A binding site on a protein helix poses a mixed chemical problem: its nonpolar side chains gain from being covered, while its amides and charges give up water only at a cost. A binder has to accommodate both on one surface. Here a 90-residue minibinder faces such a site on a tetratricopeptide repeat protein from Alteromonadales. All structures and changes in binding come from computation, not from measurement.

The target sequence is MNQPPHYEKVLDLALEIVNAEDKTLEWQAYNQLNLICKTHENSDLDHPFQWETLGDYTRDPEKALPIYFKALNLASLKGFTDYIASINLAISEQYKELSNFDKAWEYANLAQESAVKLSNLSLKQEISEMLIELSKST

The starting binder is MSEEEKKIAEEVTEEVIKKVKEKGLSKDDMDEIIDIVVEVFAKYGVTDLDFILTIWGMILARLAILFGLEPDDFSDDDLKNLLRKLEEKQ

The two are predicted to dock like this:
Amino acid sequence: MNQPPHYEKVLDLALEIVNAEDKTLEWQAYNQLNLICKTHENSDLDHPFQWETLGDYTRDPEKALPIYFKALNLASLKGFTDYIASINLAISEQYKELSNFDKAWEYANLAQESAVKLSNLSLKQEISEMLIELSKST
Amino acid sequence: MSEEEKKIAEEVTEEVIKKVKEKGLSKDDMDEIIDIVVEVFAKYGVTDLDFILTIWGMILARLAILFGLEPDDFSDDDLKNLLRKLEEKQ
Repeated sequence: MNQPPHYEKVLDLALEIVNAEDKTLEWQAYNQLNLICKTHENSDLDHPFQWETLGDYTRDPEKALPIYFKALNLASLKGFTDYIASINLAISEQYKELSNFDKAWEYANLAQESAVKLSNLSLKQEISEMLIELSKST
Repeated sequence: MSEEEKKIAEEVTEEVIKKVKEKGLSKDDMDEIIDIVVEVFAKYGVTDLDFILTIWGMILARLAILFGLEPDDFSDDDLKNLLRKLEEKQ
């Protein structure tokens, strides 16, 4: 089964983070998301979806990268191609934010390779836009 | 989470923060803060793991603001200690 075990809760928490009107509300939702990830790490309830979502809302690229690499490793072990593509794109974005354009290029290409067989046109478009943007920086 | 559970989570969180302030506790007193949390969880009958994690996340957000910290400043060991002490009450 490829369904994330905490799919609905993780989505609800992401919406709470996005809609938070103050720091307390944002942090309590982020904390709950982090606790789901940490509590279920290396168990049957571990899944790349919750780790990728946690990374998406971790503002510091240097802190987000280890989270995304955890998600990537898990997605790779399970063969979840959709997650491999989206996570590689997210990693590329973090390296771009850190001005590591060589690594940003590398991971954007890995995202494209993983996305070849996918039907997710929105994700394919995002990957293409990143590659175009990075080609101007190299 | 139901409306009833939201109300309980907020009441538990407020009681914990009130007791932390009354005792003048700081970021260096996390073991004592965890003891307060265990006591208040017992008072409200908080035993479900998902509910425990929800309220703990709320408490950490409030403690971060109170202590001038960020969520990342709290140790993963604090969660482990909390869960261990909650099991000892069973």

Each round makes a replacement in the parent, the best binder so far.

The first round makes A42V, and the variant's predicted interaction gains strength over the parent's. Position 42 lies in the binder's second helix, where neither alanine nor valine keeps steady contact with the target. The contacts therefore do not explain the gain, although the larger side chain may improve packing within the binder. Val42 is carried forward.

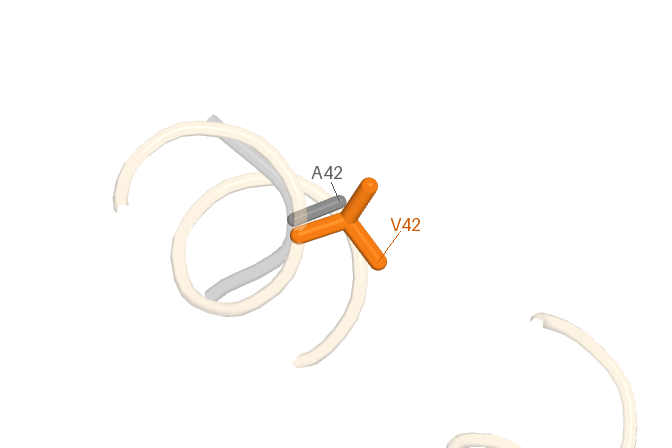
The A42V site, with no target residue near enough to draw; close-ups show the old side chain in gray, the new in orange and target residues in blue. Dashes in these pictures mark polar contacts in a single prediction; only those that persist from model to model count as bonds in the text.

With I65E, predicted binding deteriorates sharply. In the parent, Ile65 of the binder's third helix rests against the target's Thr24 and Trp27. With glutamate there, the binder can no longer be placed reliably on the target. A likely cause is that a carboxylate is costly to strip of water and makes a poor substitute for hydrocarbon beside an indole ring.

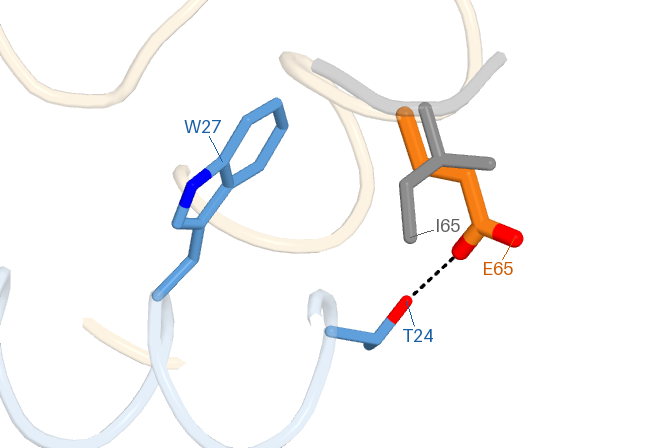
I65E beside target residues Thr24 and Trp27.

Given T54S, the expected binding is essentially unaltered. Thr54, also in the third helix, both touches the target's Gln32 and forms a hydrogen bond with it. Serine keeps the hydrogen bond but gives up the packing, which suggests that the threonine methyl group contributes little. The parent retains threonine.

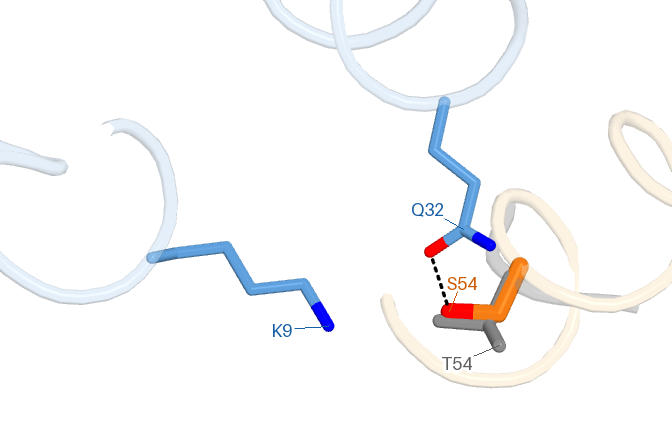
T54S with target residues Lys9 and Gln32.

Applied to the parent, P71G strongly disfavors binding in the prediction. Pro71 sits in the loop after the binder's third helix and lies against the target's Trp27; the glycine variant has no dependable bound arrangement. Proline offers a nonpolar ring and restricts its own backbone. Glycine does neither, so the loss may reflect both a missing contact and a looser loop.

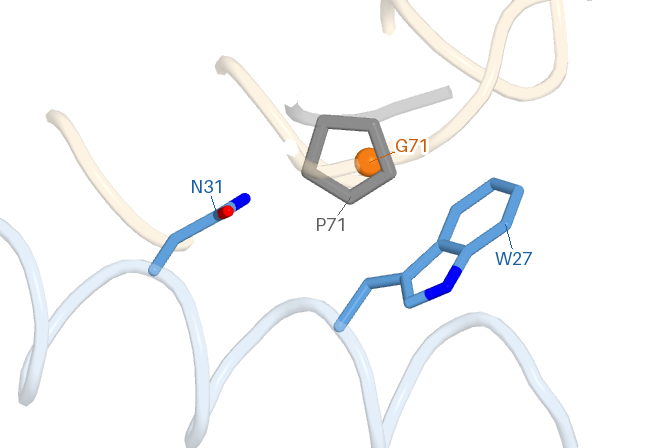
P71G with target residues Trp27 and Asn31.

Relative to the parent, G57S makes a poorer predicted binder. Gly57, in the middle of the third helix, forms a backbone hydrogen bond to the target's Asn31. Serine preserves that bond and adds contact with the target's Asn31 and Gln32, while the binder's Thr54 loses its packing against Gln32. The helices approach closely here, and the hydroxyl may be crowded or poorly compensated for the water it sheds.

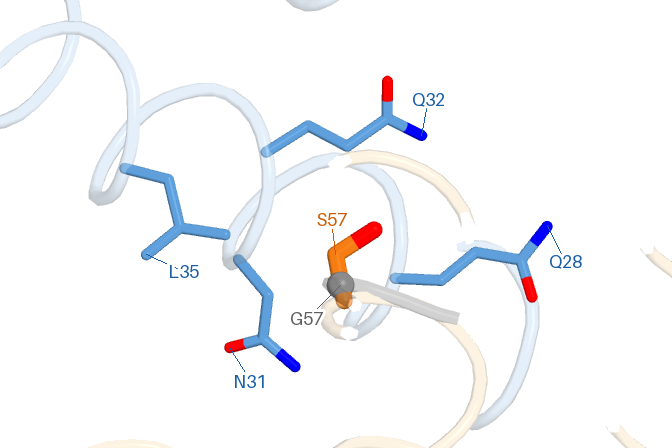
G57S among target residues Gln28, Asn31, Gln32 and Leu35.

The L60N variant loses much of the parent's predicted strength. Leu60 of the third helix only grazes the target's Asn31, yet with asparagine in its place the structure of the complex becomes uncertain. So slight a contact hardly accounts for the result. The leucine may instead support the binder's own nonpolar packing, which a short amide would disturb.

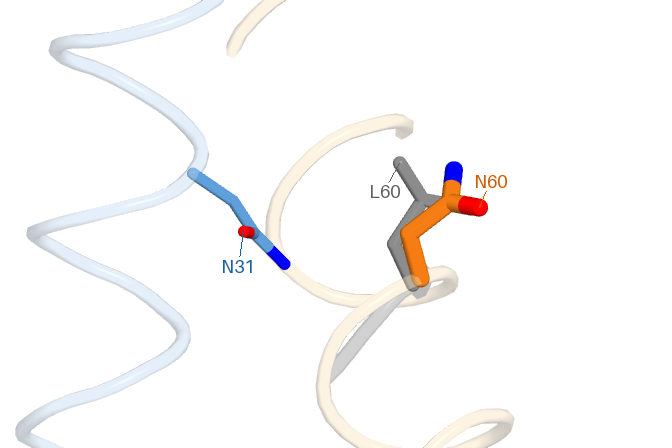
L60N near target residue Asn31.

For L49Q, modelled binding deteriorates. Leu49, near the start of the third helix, brushes the target's Thr39, whereas glutamine makes no lasting contact. The leucine may provide useful nonpolar cover at the edge of the site, though the evidence from contacts is thin. The parent keeps Leu49.

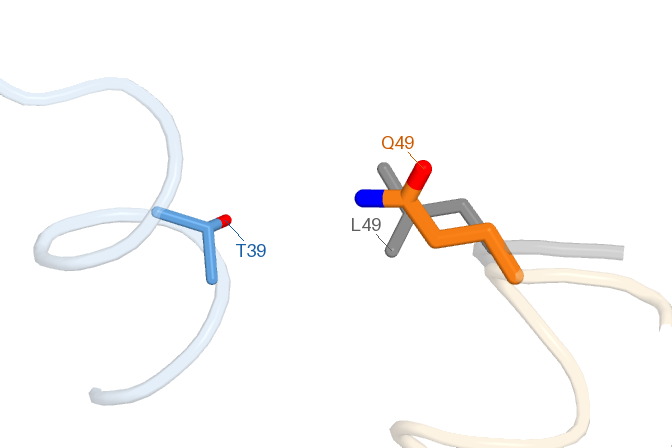
L49Q near target residue Thr39.

Given M58S, binding is expected to stay about the same. Methionine and serine at this third-helix position both touch the target's Gln28, so the long thioether side chain seems dispensable. A salt bridge also appears between the binder's Glu70 and the target's Lys63, without a net benefit. The replacement is not adopted.

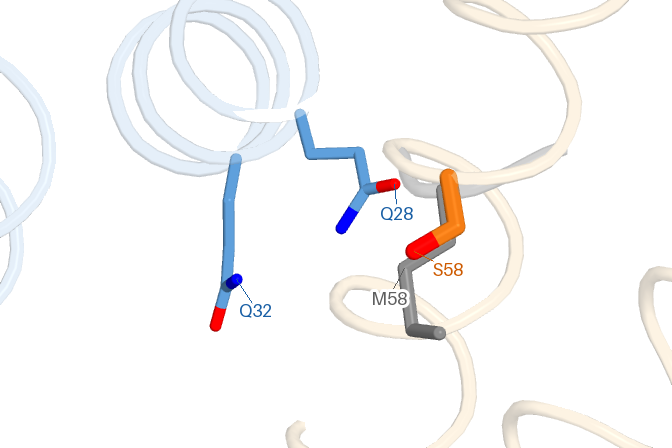
M58S with target residues Gln28 and Gln32.

Applied to the parent, A64Q is predicted to favor binding greatly. Ala64 of the third helix touches the target's Trp27. Glutamine keeps that contact and reaches the target's Asn31 with a hydrogen bond. Its methylene groups plausibly suit the indole, while its terminal amide suits the neighboring amide.

New contacts also form elsewhere: the binder's Ile65, Pro71 and Asp76 meet the target's Lys23, Tyr30 and Lys38, respectively. The gain may thus owe something to a closer fit across the site. Gln64 joins Val42 in the parent.

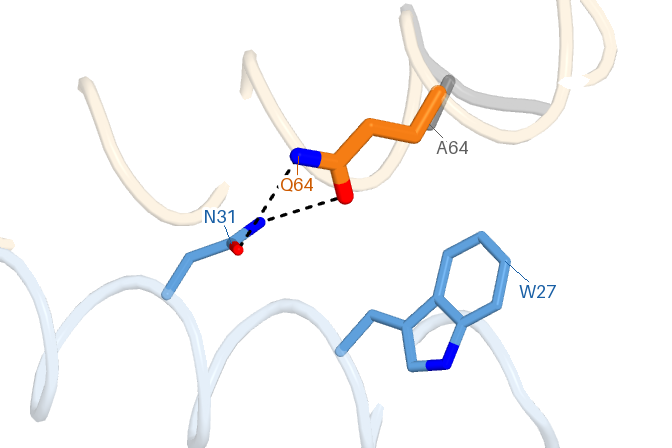
A64Q with target residues Trp27 and Asn31.

Relative to this parent, G57A gives a roughly equivalent binder in the prediction. Like serine, alanine keeps the backbone hydrogen bond to the target's Asn31, touches Asn31 and Gln32, and costs the binder's Thr54 its packing against Gln32. That lost packing is therefore unlikely to explain the serine result alone. A methyl group seems to fit where an added hydroxyl does not, although the two were tried in different parents. Glycine stays.

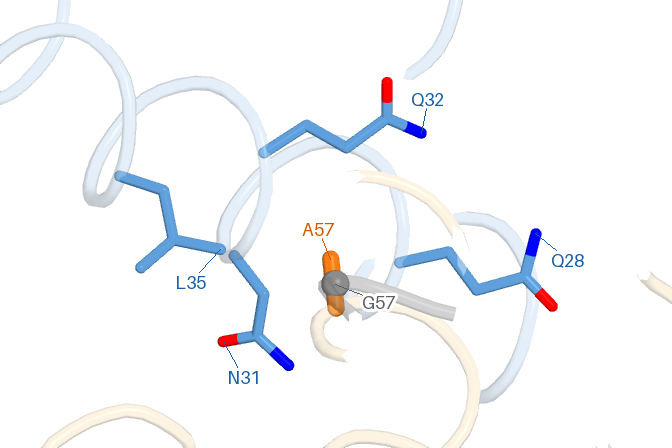
G57A among target residues Gln28, Asn31, Gln32 and Leu35.

The computed interaction of the P71D variant is weaker than the parent's. The binder's proline now lies against both Trp27 and Tyr30 of the target. Aspartate gives up these contacts for a salt bridge to the target's Lys63, but the neighboring binder residue Asp72 loses its own bridge to that lysine, and the binder's Ile65 parts from the target's Lys23. In effect, one ion pair replaces another while aromatic packing is lost. Together with the glycine result, this suggests that the proline ring matters.

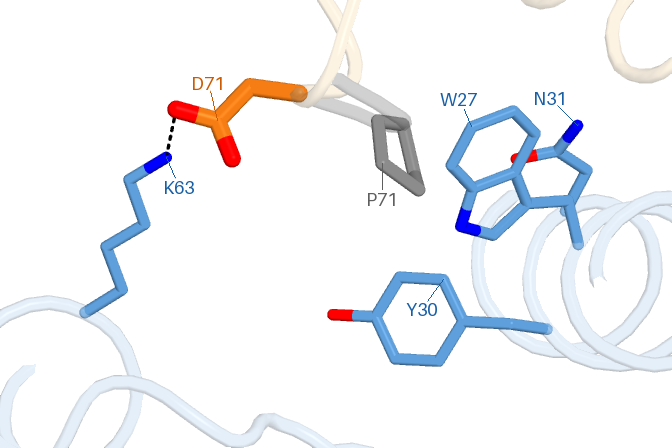
P71D with target residues Trp27, Tyr30, Asn31 and Lys63.

With G57P, predicted binding deteriorates severely. The backbone hydrogen bond to the target's Asn31 survives, and proline touches the target's Asn31, Gln32 and Leu35. However, the binder's Leu53, Thr54 and Trp56 lose their packing against the target's Thr39, Gln32 and Leu35, respectively. A new salt bridge from the binder's Asp73 to the target's Lys63 does not compensate. Proline is bulkier than glycine or alanine and lacks the backbone NH that a helix needs, so it probably distorts this stretch or wedges it away.

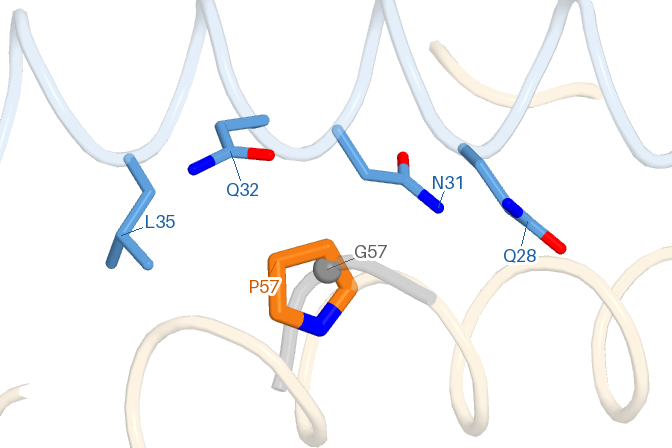
G57P among target residues Gln28, Asn31, Gln32 and Leu35.

Given A61S, the expected binding is diminished. Ala61 of the third helix nestles against the target's Trp27 and Gln28. Serine retains these contacts and adds a hydrogen bond to the backbone of the target's Thr24. That bond presumably fails to repay the cost of taking a hydroxyl out of water, so an added hydrogen bond need not be an advantage. Alanine is retained.

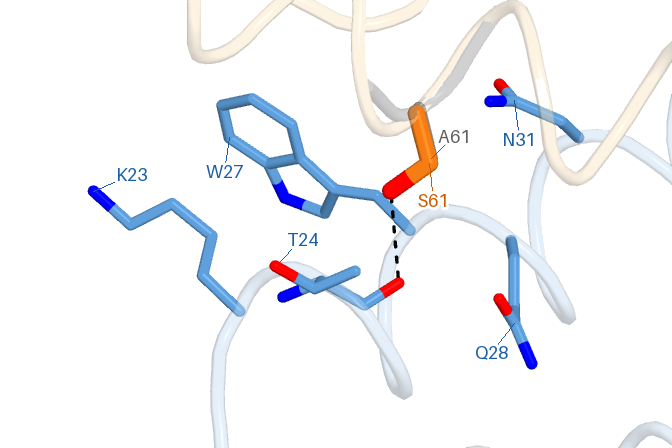
A61S with target residues Lys23, Thr24, Trp27, Gln28 and Asn31.

Applied to the parent, L79F is about neutral for predicted binding. Either side chain reaches from the binder's fourth helix to the target's Leu35. Meanwhile the binder's Leu53 shifts its contact from the target's Thr39 to Gln32 and Ile36. Position 79 appears to accept a larger nonpolar group without profiting from it, and leucine remains.

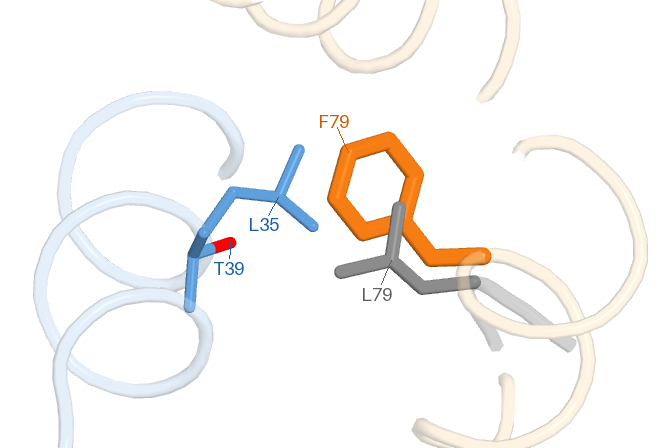
L79F with target residues Leu35 and Thr39.

Relative to the parent, W56Y makes a better predicted binder. Tyrosine, like tryptophan, extends from the third helix to the target's Leu35, and the differences appear nearby. The binder's Leu60 now meets Leu35 as well, and Phe74 in the binder's loop contacts the target's Asn34 and Leu35. The smaller ring may leave room for these neighbors to close around the leucine. Tyr56 is carried forward.

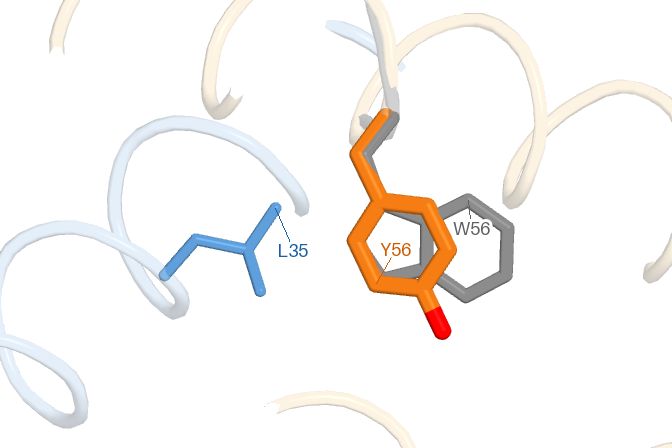
W56Y beside target residue Leu35.

The L53I variant roughly keeps the parent's predicted strength. Leu53 of the third helix spans the target's Leu35, Ile36 and Thr39; isoleucine reaches only Leu35 and Thr39. The binder's Leu79 gains contact with the target's Lys38, while the binder's Leu60 and Phe74 lose the contacts acquired in the previous round. Since the outcome scarcely changes, those contacts may not fully explain the benefit of tyrosine. Leucine is kept.

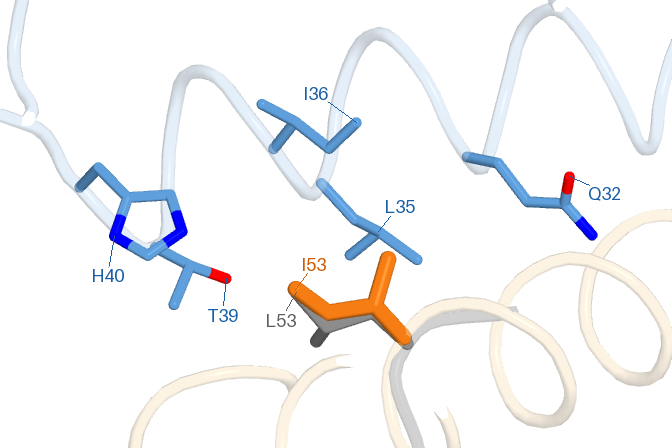
L53I with target residues Gln32, Leu35, Ile36, Thr39 and His40.

The best design overall combines A42V/W56Y/A64Q. It is predicted to bind far better than the starting binder, and its interface is modelled with confidence.

Its sequence is MSEEEKKIAEEVTEEVIKKVKEKGLSKDDMDEIIDIVVEVFVKYGVTDLDFILTIYGMILARLQILFGLEPDDFSDDDLKNLLRKLEEKQ

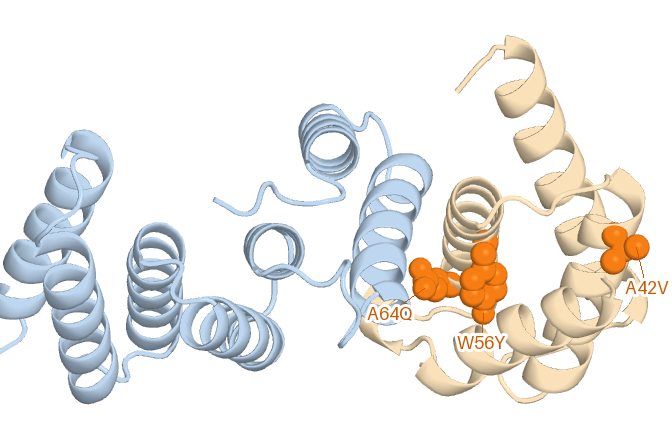
The final complex, with the target in pale blue, the binder in pale orange and the side chains that differ from the start as orange spheres.

For this target, the predictions favor a binder that covers Trp27 and Leu35 and supplies a polar partner for Asn31 between them. Around the target's Trp27, they favor a small nonpolar Ala61, a hydrophobic Ile65 and the ring of Pro71, together with Gln64, whose amide reaches Asn31. Around the target's Leu35, they favor tyrosine over tryptophan at binder position 56, accompanied by leucine or isoleucine at 53 and leucine or phenylalanine at 79. Position 57 is best kept as glycine or alanine. Leu49, Leu60 and Val42 are also preferred, perhaps partly for their roles within the binder.

The binder's Asp72 and Asp76 pair with the target's Lys63 and Lys38, though neither is tested by replacement, and positions 54 and 58 each tolerate serine. The changes to avoid, by these predictions, are serine or proline at 57, a hydroxyl at 61, an amide at 49 or 60, a carboxylate at 65 or 71, and glycine in place of the loop proline.